# Designing a nanobody against a Rhodospirillales cupin

How does a binder cover a surface where oily and charged side chains sit side by side? Burying the first kind is usually favorable, but burying the second strips away water that a polar partner must replace. This cupin from Rhodospirillales poses that problem across a helical stretch and the neighboring strands and loops.

The target, possibly one domain of a larger protein: MQDIREESEEVLYTTADIATAGDADIAALKERAARNPRKRCRLCTHSDSLAELHGMLIVHGRDAYVRPHRHAGKAETLHVIEGTAVLVVFDGDGAITRAEALAPVGSGRSFYYRMPEGVFHSLLITSDWLVFYESTTGPFDRTKTENAPWSPEDGDDDDVKDYMARLLGEADCLAANSEK

The starting nanobody: QVQLVESGGGSVQAGGSLRLSCVASGDILSAPSIGWFRQAPGKEREGVAALVLLYDYDYYADSVKGRFTVSLDNAKNTVYLQMNSLKPEDTALYYCAARLLDDSDSGENPFKRYWGQGTQVTVSA

Predicted complex (target, then binder):
């Protein structure tokens, strides 16, 4: 990876005016993610958190916890590049209202979604690695992200593992009802 | 090519027990989860239990919790559904299903759900 500023072990920024990413960048992101506790790493293609357009190439390992959350005042998009996951959408009480299998283009499954503001959602990773591109609006404002109050906090490893297991079982049962 | 075959269905009186088997050809153990589903006449298919292999966890729908148990025999590549305290409402065609990698070279859906043919469970009052 060239022209990179390291913000943390999980967050990289490009310093290039015209940012490109390929297989070598994905491999480097996986290597970094494998060595950190949360098994995730991203390359931000925007210059800093104040940019109006945020675009990120993201790698999560199988054990990465995508805590259920929602955003105020912005939508986000997600495009699956490699691996498989289940998108889970919740109501305000924590019940799953929608589950969608995601896989790369050419798989016959959805490879993309746009998530509007205010919707609680999460991802359950079902492959060794999930590689995806995410876009949203900036500037970044942490106060505009709300973690779901029913969900376990990051760091509560046993609770997180049990929660993700329950969600995957429930989502799998729910998705079968919608499959034709 | 993956195939799933259910067996163990039959007729039983209310309060009775049955054990269903789901034998897989192919690599069933690579699936994130293996589910049991049922469809009663005139109703939609519903998931009743899942063996969530990715997390070593057993999931049950509320309607069967405490009465049904899933288990796995790795050596036989077989998933079981033990059904106890059966009720007439449990009468349905029961299926197992799993999302498995398609090991064909066709480039088809690599995360495809495979279904068995189903086995009938009838519970008389």
């Amino acid at each position: 990876m060239q022209d990179i500023r390291e913000e943390s072990e999980e967050v990289l920024y490009t310093t290039a005016d015209i940012a490109t990413a390929g297989d070598a960048d994905i491999a480097a992101l996986k290597e970094r993610a494998a060595r950190n506790p949360r098994k995730r790493c991203r390359l931000c293609t925007h210059s800093d958190s104040l940019a109006e357009l945020h675009g990120m190439l993201i790698v999560h390992g199988r054990d990465a916890y995508v805590r259920p959350h929602r955003h105020a005042g912005k939508a986000e998009t997600l495009h699956v590049i490699e691996g498989t996951a289940v998108l889970v959408v919740f109501d305000g009480d924590g019940a799953i209202t929608r589950a969608e299998a995601l896989a790369p283009v050419g798989s016959g499954r959805s490879f993309y979604y746009r998530m509007p503001e205010g919707v609680f959602h999460s991802l359950l990773i079902t492959s060794d690695w999930l590689v995806f591109y995410e876009s949203t609006t900036g500037p970044f404002d942490r106060t505009k992200t709300e973690n779901a109050p029913w969900s376990p906090e990051d760091g509560d490893d046993d609770d997180v593992k049990d929660y993700m297991a329950r969600l995957l079982g429930e989502a799998d049962c729910l998705a079968a009802n919608s499959e034709k | 090519q993956v195939q799933l075959v259910e067996s163990g269905g039959g007729s039983v009186q209310a309060g009775g027990s049955l054990r269903l088997s789901c034998v897989a050809s192919g690599d069933i153990l690579s699936a994130p989860s293996i589910g049991w589903f049922r469809q009663a006449p005139g109703k939609e298919r519903e998931g009743v239990a899942a063996l969530v292999l990715l997390y070593d966890y057993d999931y049950y729908a509320d309607s069967v919790k405490g009465r049904f148990t899933v288990s796995l025999d790795n050596a036989k590549n077989t998933v079981y559904l033990q059904m106890n305290s059966l009720k007439p409402e449990d009468t349905a065609l029961y299926y197992c299903a799993a999302r498995l990698l398609d090991d064909s070279d066709s480039g088809e859906n690599p995360f495809k759900r495979y279904w068995g043919q189903g086995t009938q469970v009838t519970v008389s009052a």

Every structure and binding effect here comes from computation, and none is measured. Numbering runs sequentially along each chain, with no antibody scheme applied. Each candidate is built on and compared with the parent sequence, meaning the best design so far. Swaps are always in the binder.

## V52D

The binder's V52, in CDR2, rests against target L168. Would V52D be expected to raise or lower binding?

Lower it, most likely, and no reliable pose emerges. Aspartate probably pays to shed its water beside a leucine that offers nothing to its charge.

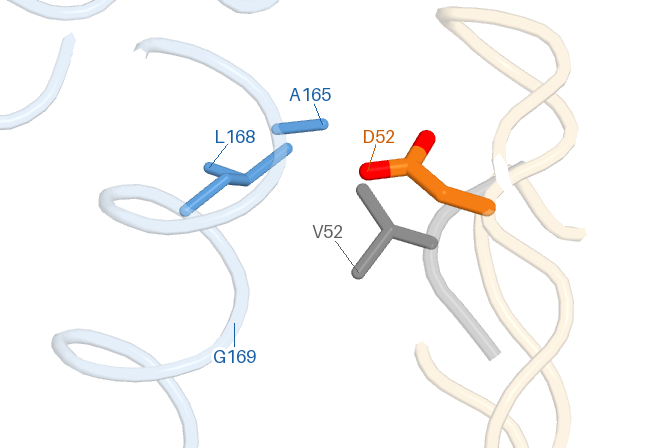
V52D beside target A165, L168 and G169, with the old side chain gray, the new one orange and target residues blue, as in all the close-ups. Here and below, any dashes link polar atoms that lie close in one sampled model; the discussion ignores those that don't recur across predictions.

## P110A and K112Y

In CDR3, P110 lies against target S107, while K112 only grazes target R109. Is any binding penalty predicted from P110A with K112Y?

Yes, a penalty, and the complex becomes uncertain. Alanine loosens the backbone and tyrosine replaces a charge with a bulky ring, so either might unsettle the loop. The pair leaves their effects unseparated.

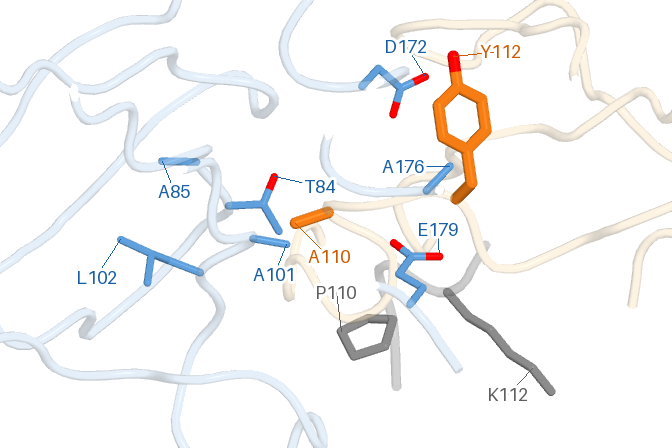
P110A and K112Y laid onto the parent's pose, with target residues including T84, A101, D172 and E179.

## P32V

P32, in CDR1, touches target T126. Is the P32V candidate worth pursuing for binding?

No, it is predicted to bind worse, with no dependable placement. Short, branched valine may give up proline's backbone restraint without reaching enough new surface to compensate.

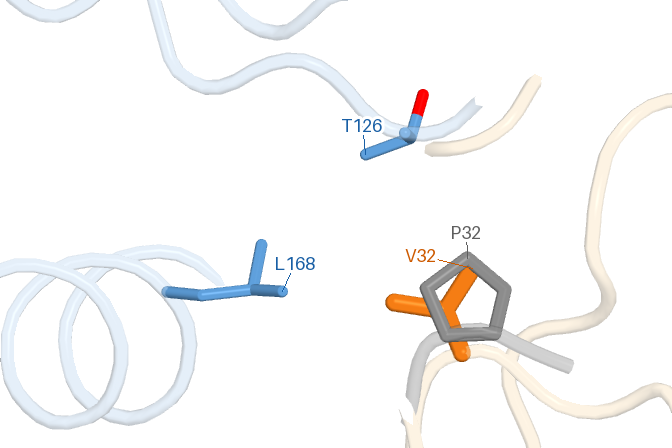
P32V near target T126 and L168.

## Y59R

Y59, in CDR2, lies along the target helix over R166, G169, E170 and C173. Should we expect Y59R to strengthen or weaken binding?

Weaken it, most likely, and the pose is left in doubt. Arginine could in principle pair with target E170, but it also brings positive charge near target R166 and removes a broad ring that seems to suit this surface.

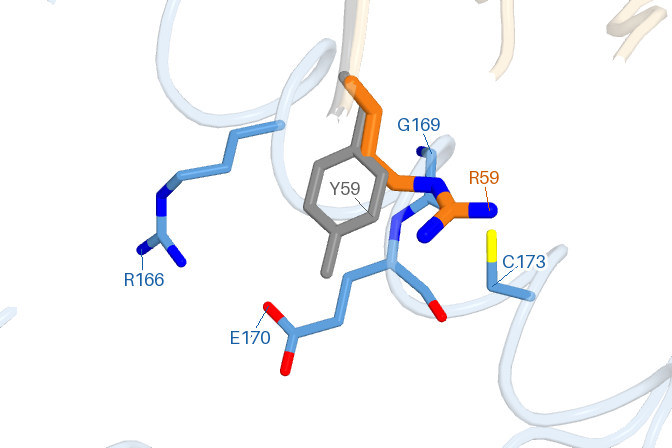
Y59R laid onto the parent's pose, beside target R166, G169, E170 and C173.

## P32L

The parent's P32 has target T126 as its one packing partner. Does P32L carry a predicted binding penalty?

None; the prediction is a bonus. L32 keeps target T126 and also reaches L168, linking a loop to the helix. Elsewhere, binder L54 picks up target T126, and binder P110 and F111 gain backbone hydrogen bonds with target R109. Leucine's extra reach over valine plausibly helps seat the whole interface. P32L joins the parent sequence.

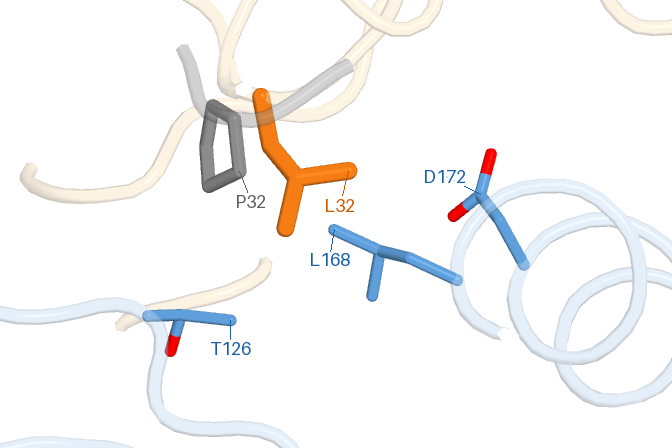
P32L with target T126, L168 and D172.

## F111Y

F111, in CDR3, nestles among target T84, V86, A101 and T126 and makes a backbone hydrogen bond with target R109. Does F111Y merit following up?

No, its predicted binding is far worse, and it cannot be placed with confidence. The only addition is a hydroxyl, which suggests that this largely nonpolar niche lacks either room or a partner for it.

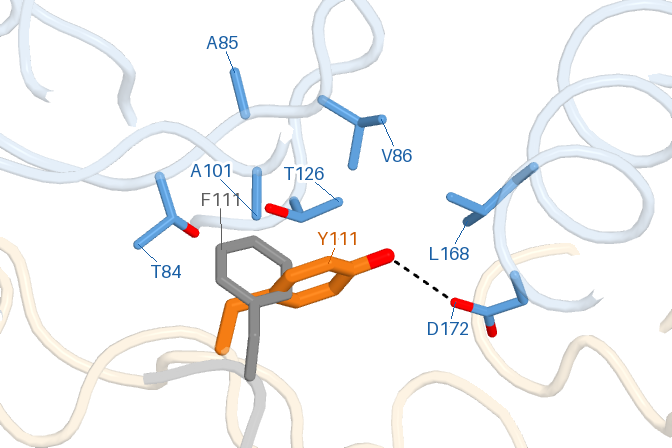
F111Y among target residues including T84, V86, A101 and T126.

## Y59L

Binder Y59 now covers target G169, E170 and C173. Which way would Y59L be expected to move binding?

Down, and by a lot, with no convincing pose. Since arginine also falls short here, neither length nor hydrophobicity seems sufficient. A flat ring may be what fits over glycine, where the helix has no side chain in the way.

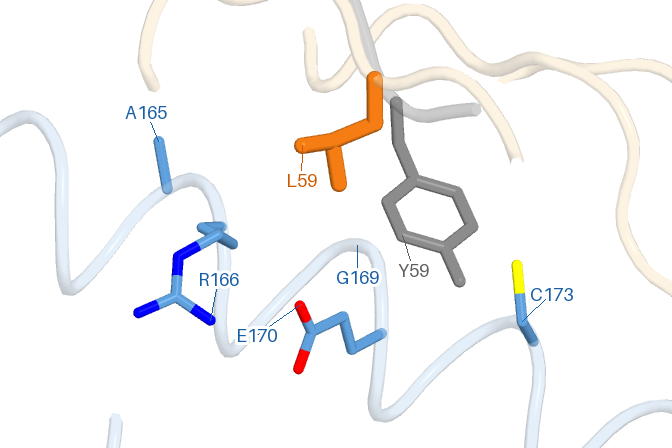
Y59L against the target helix around G169, E170 and C173.

## Y57N

Y57, also in CDR2, leans on target A165 and R166. Is there a predicted cost to Y57N?

Yes, a heavy one, and the binding arrangement is unresolved. Asparagine is probably too small and polar to cover the alanine and the arginine's hydrocarbon stem as tyrosine does.

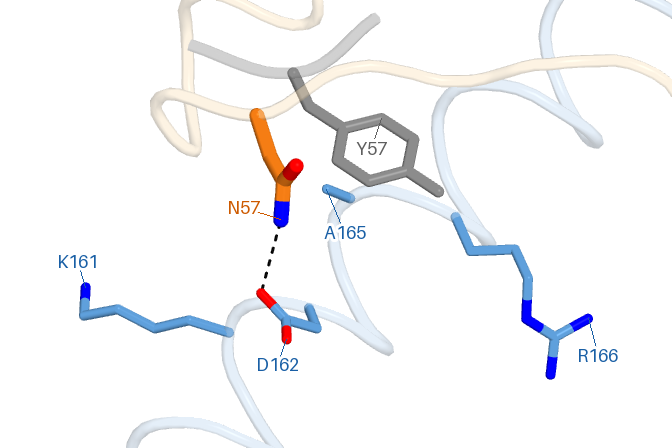
Y57N near target K161, D162, A165 and R166.

## Y55S

The binder's Y55 sits on target M164, A165 and L168. Is Y55S a candidate to pursue?

No, it is expected to bind much worse, and no trustworthy pose results. Serine retains a hydroxyl but drops the ring, which likely leaves this hydrophobic patch uncovered.

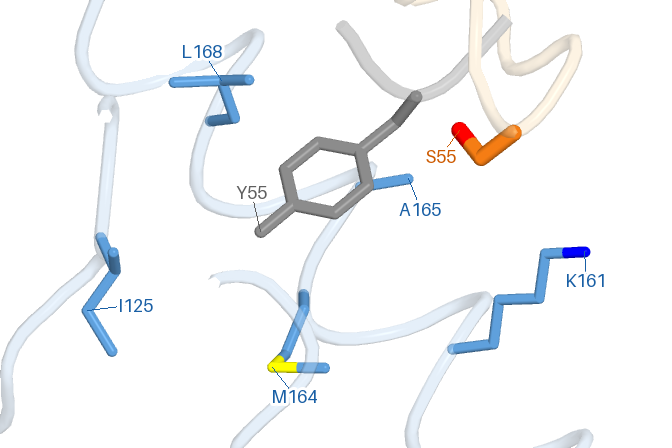
Y55S beside target residues including M164, A165 and L168.

## Y57D

The parent still has Y57 against target A165 and R166. Would Y57D raise or lower predicted binding?

Lower it sharply, again without a settled pose. A salt bridge to target R166 is conceivable, though target D162 is also nearby. The similar result with neutral asparagine points to the missing ring as the shared problem.

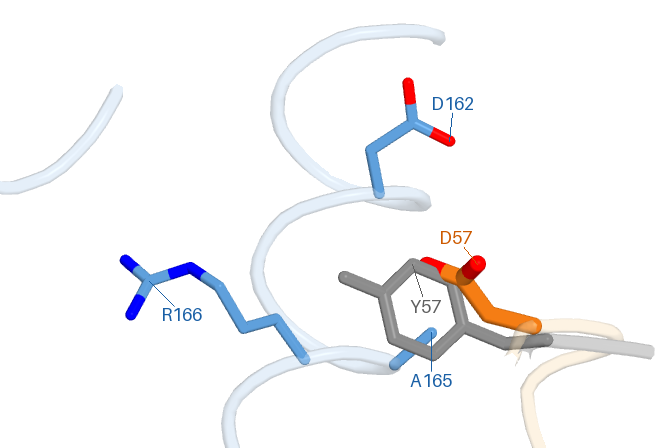
Y57D laid onto the parent's pose, near target D162, A165 and R166.

## P110I

Binder P110 touches target T84 and S107, and its backbone hydrogen-bonds with target R109. Any predicted penalty from P110I?

None to speak of, and no bonus either. I110 trades those packing partners for target A103 and keeps the hydrogen bond. Proline itself appears dispensable, perhaps because isoleucine offers comparable contact. The parent retains P110.

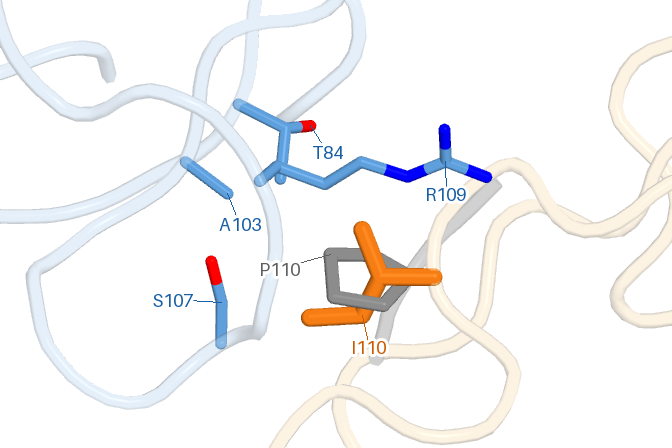
P110I with target T84, A103, S107 and R109.

## N109E

The binder's N109, in CDR3, just brushes the target's S107 and R109. Is N109E worth taking forward?

Yes, it is predicted to bind better. E109 lies against target R109 and forms a salt bridge with it, although binder L54 loses its contact with target L168. A longer, negative side chain seems to turn a marginal contact into a useful one. N109E is carried forward alongside P32L.

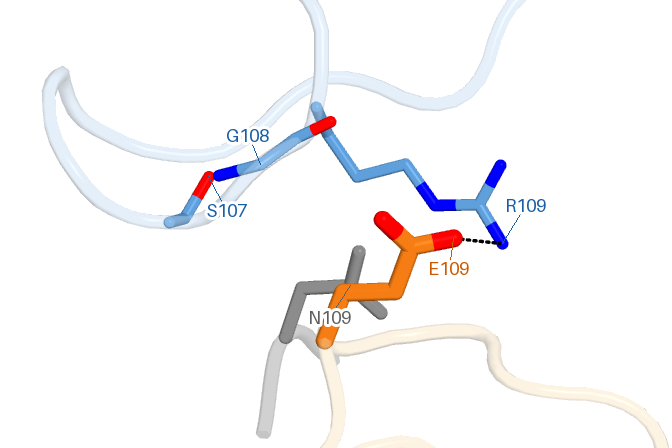
N109E beside target S107, G108 and R109.

## R113K

R113, in CDR3, forms salt bridges with target D172 and E179 and a hydrogen bond to the D172 backbone. Would R113K be expected to help or hurt binding?

Neither; it would likely leave binding about the same. K113 keeps only the bridge to target D172, while binder R99 gains packing against that aspartate. Retaining a positive charge here may matter more than arginine's additional bonds. R113 stays in the parent.

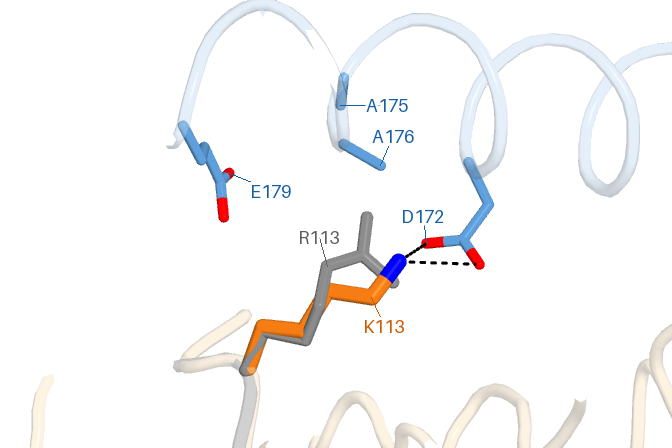
R113K with target D172, A175, A176 and E179.

## L32F and V52I

Binder L32 and V52 both contact target L168 in the current parent. Do L32F and V52I together incur a predicted penalty?

They do. Both new side chains still touch target L168, and I52 adds G169, so the contacts alone do not explain the decline. Two enlarged residues might crowd the same leucine, but neither can be blamed individually. Both swaps are dropped.

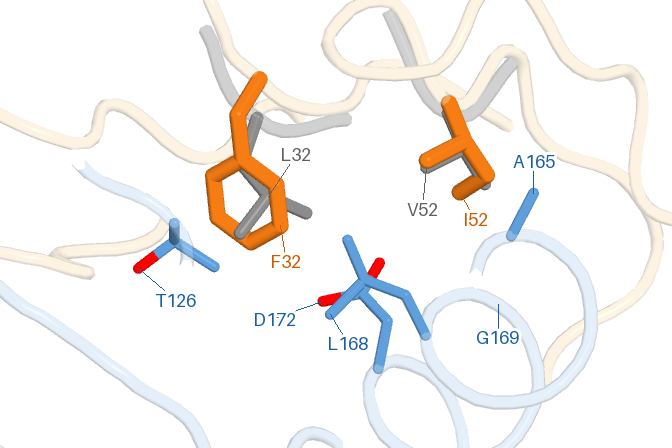
L32F and V52I around target T126, A165, L168, G169 and D172.

## S33T and V52I

S33, in CDR1, hydrogen-bonds to target D172, and V52 rests on target L168. Is a candidate combining S33T and V52I worth pursuing?

Yes, its predicted binding is better. T33 keeps the hydrogen bond and adds packing on target D172, while I52 spans target L168 and G169. Binder L54 regains target L168, and framework R45 hydrogen-bonds to the backbone of target A176. Each swap adds one carbon, plausibly tightening the fit while preserving the chemistry. Neither is tested alone, so the credit goes to the pair, and both are kept.

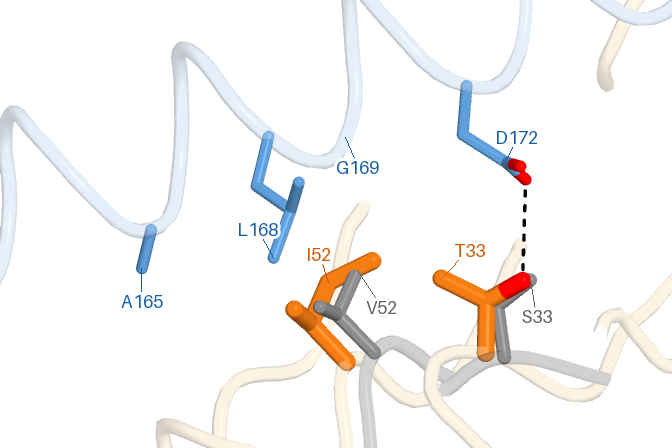
S33T and V52I beside target A165, L168, G169 and D172.

## The resulting design

The best design carries P32L, S33T, V52I and N109E. It has a confidently modelled interface and is predicted to bind far better than the starting nanobody.

Its sequence: QVQLVESGGGSVQAGGSLRLSCVASGDILSALTIGWFRQAPGKEREGVAALILLYDYDYYADSVKGRFTVSLDNAKNTVYLQMNSLKPEDTALYYCAARLLDDSDSGEEPFKRYWGQGTQVTVSA

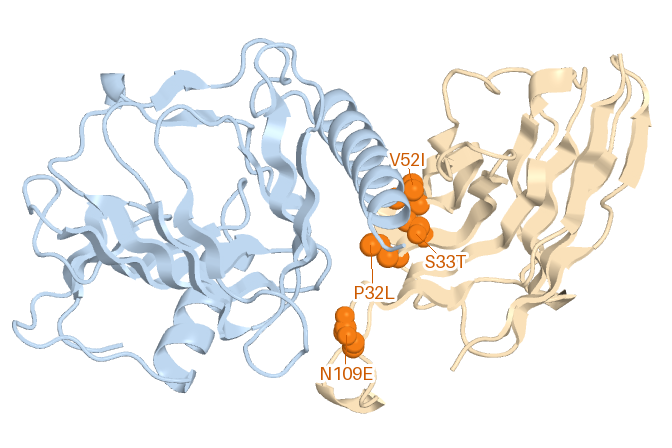
The whole final complex, with the target pale blue, the binder pale orange and the side chains that differ from the start as orange spheres.

## What does this target want from a binder?

The predictions favor broad coverage of the target helix from M164 to C173, with tyrosines at binder positions 55, 57 and 59. Around target L168 they favor aliphatic side chains: leucine at binder position 32 and isoleucine at 52, the latter in company with threonine at 33 bonding to target D172. The niche by target V86 and A101 prefers phenylalanine at binder position 111.

The modelled interface also matches charges, with binder E109 facing target R109 and binder R99 and R113 facing target D172 and E179. Lysine at 113 and isoleucine at 110 are tolerated without predicted gain. Binder F37 and W115 rest on target A176, but their importance is untested.

The predictions argue against replacing the three tyrosines with nonaromatic residues, putting aspartate at 52 or valine at 32, and adding a hydroxyl to F111. They also disfavor the pairings of L32F with V52I and P110A with K112Y. Added charge looks most promising where it meets an opposite charge without sacrificing existing packing.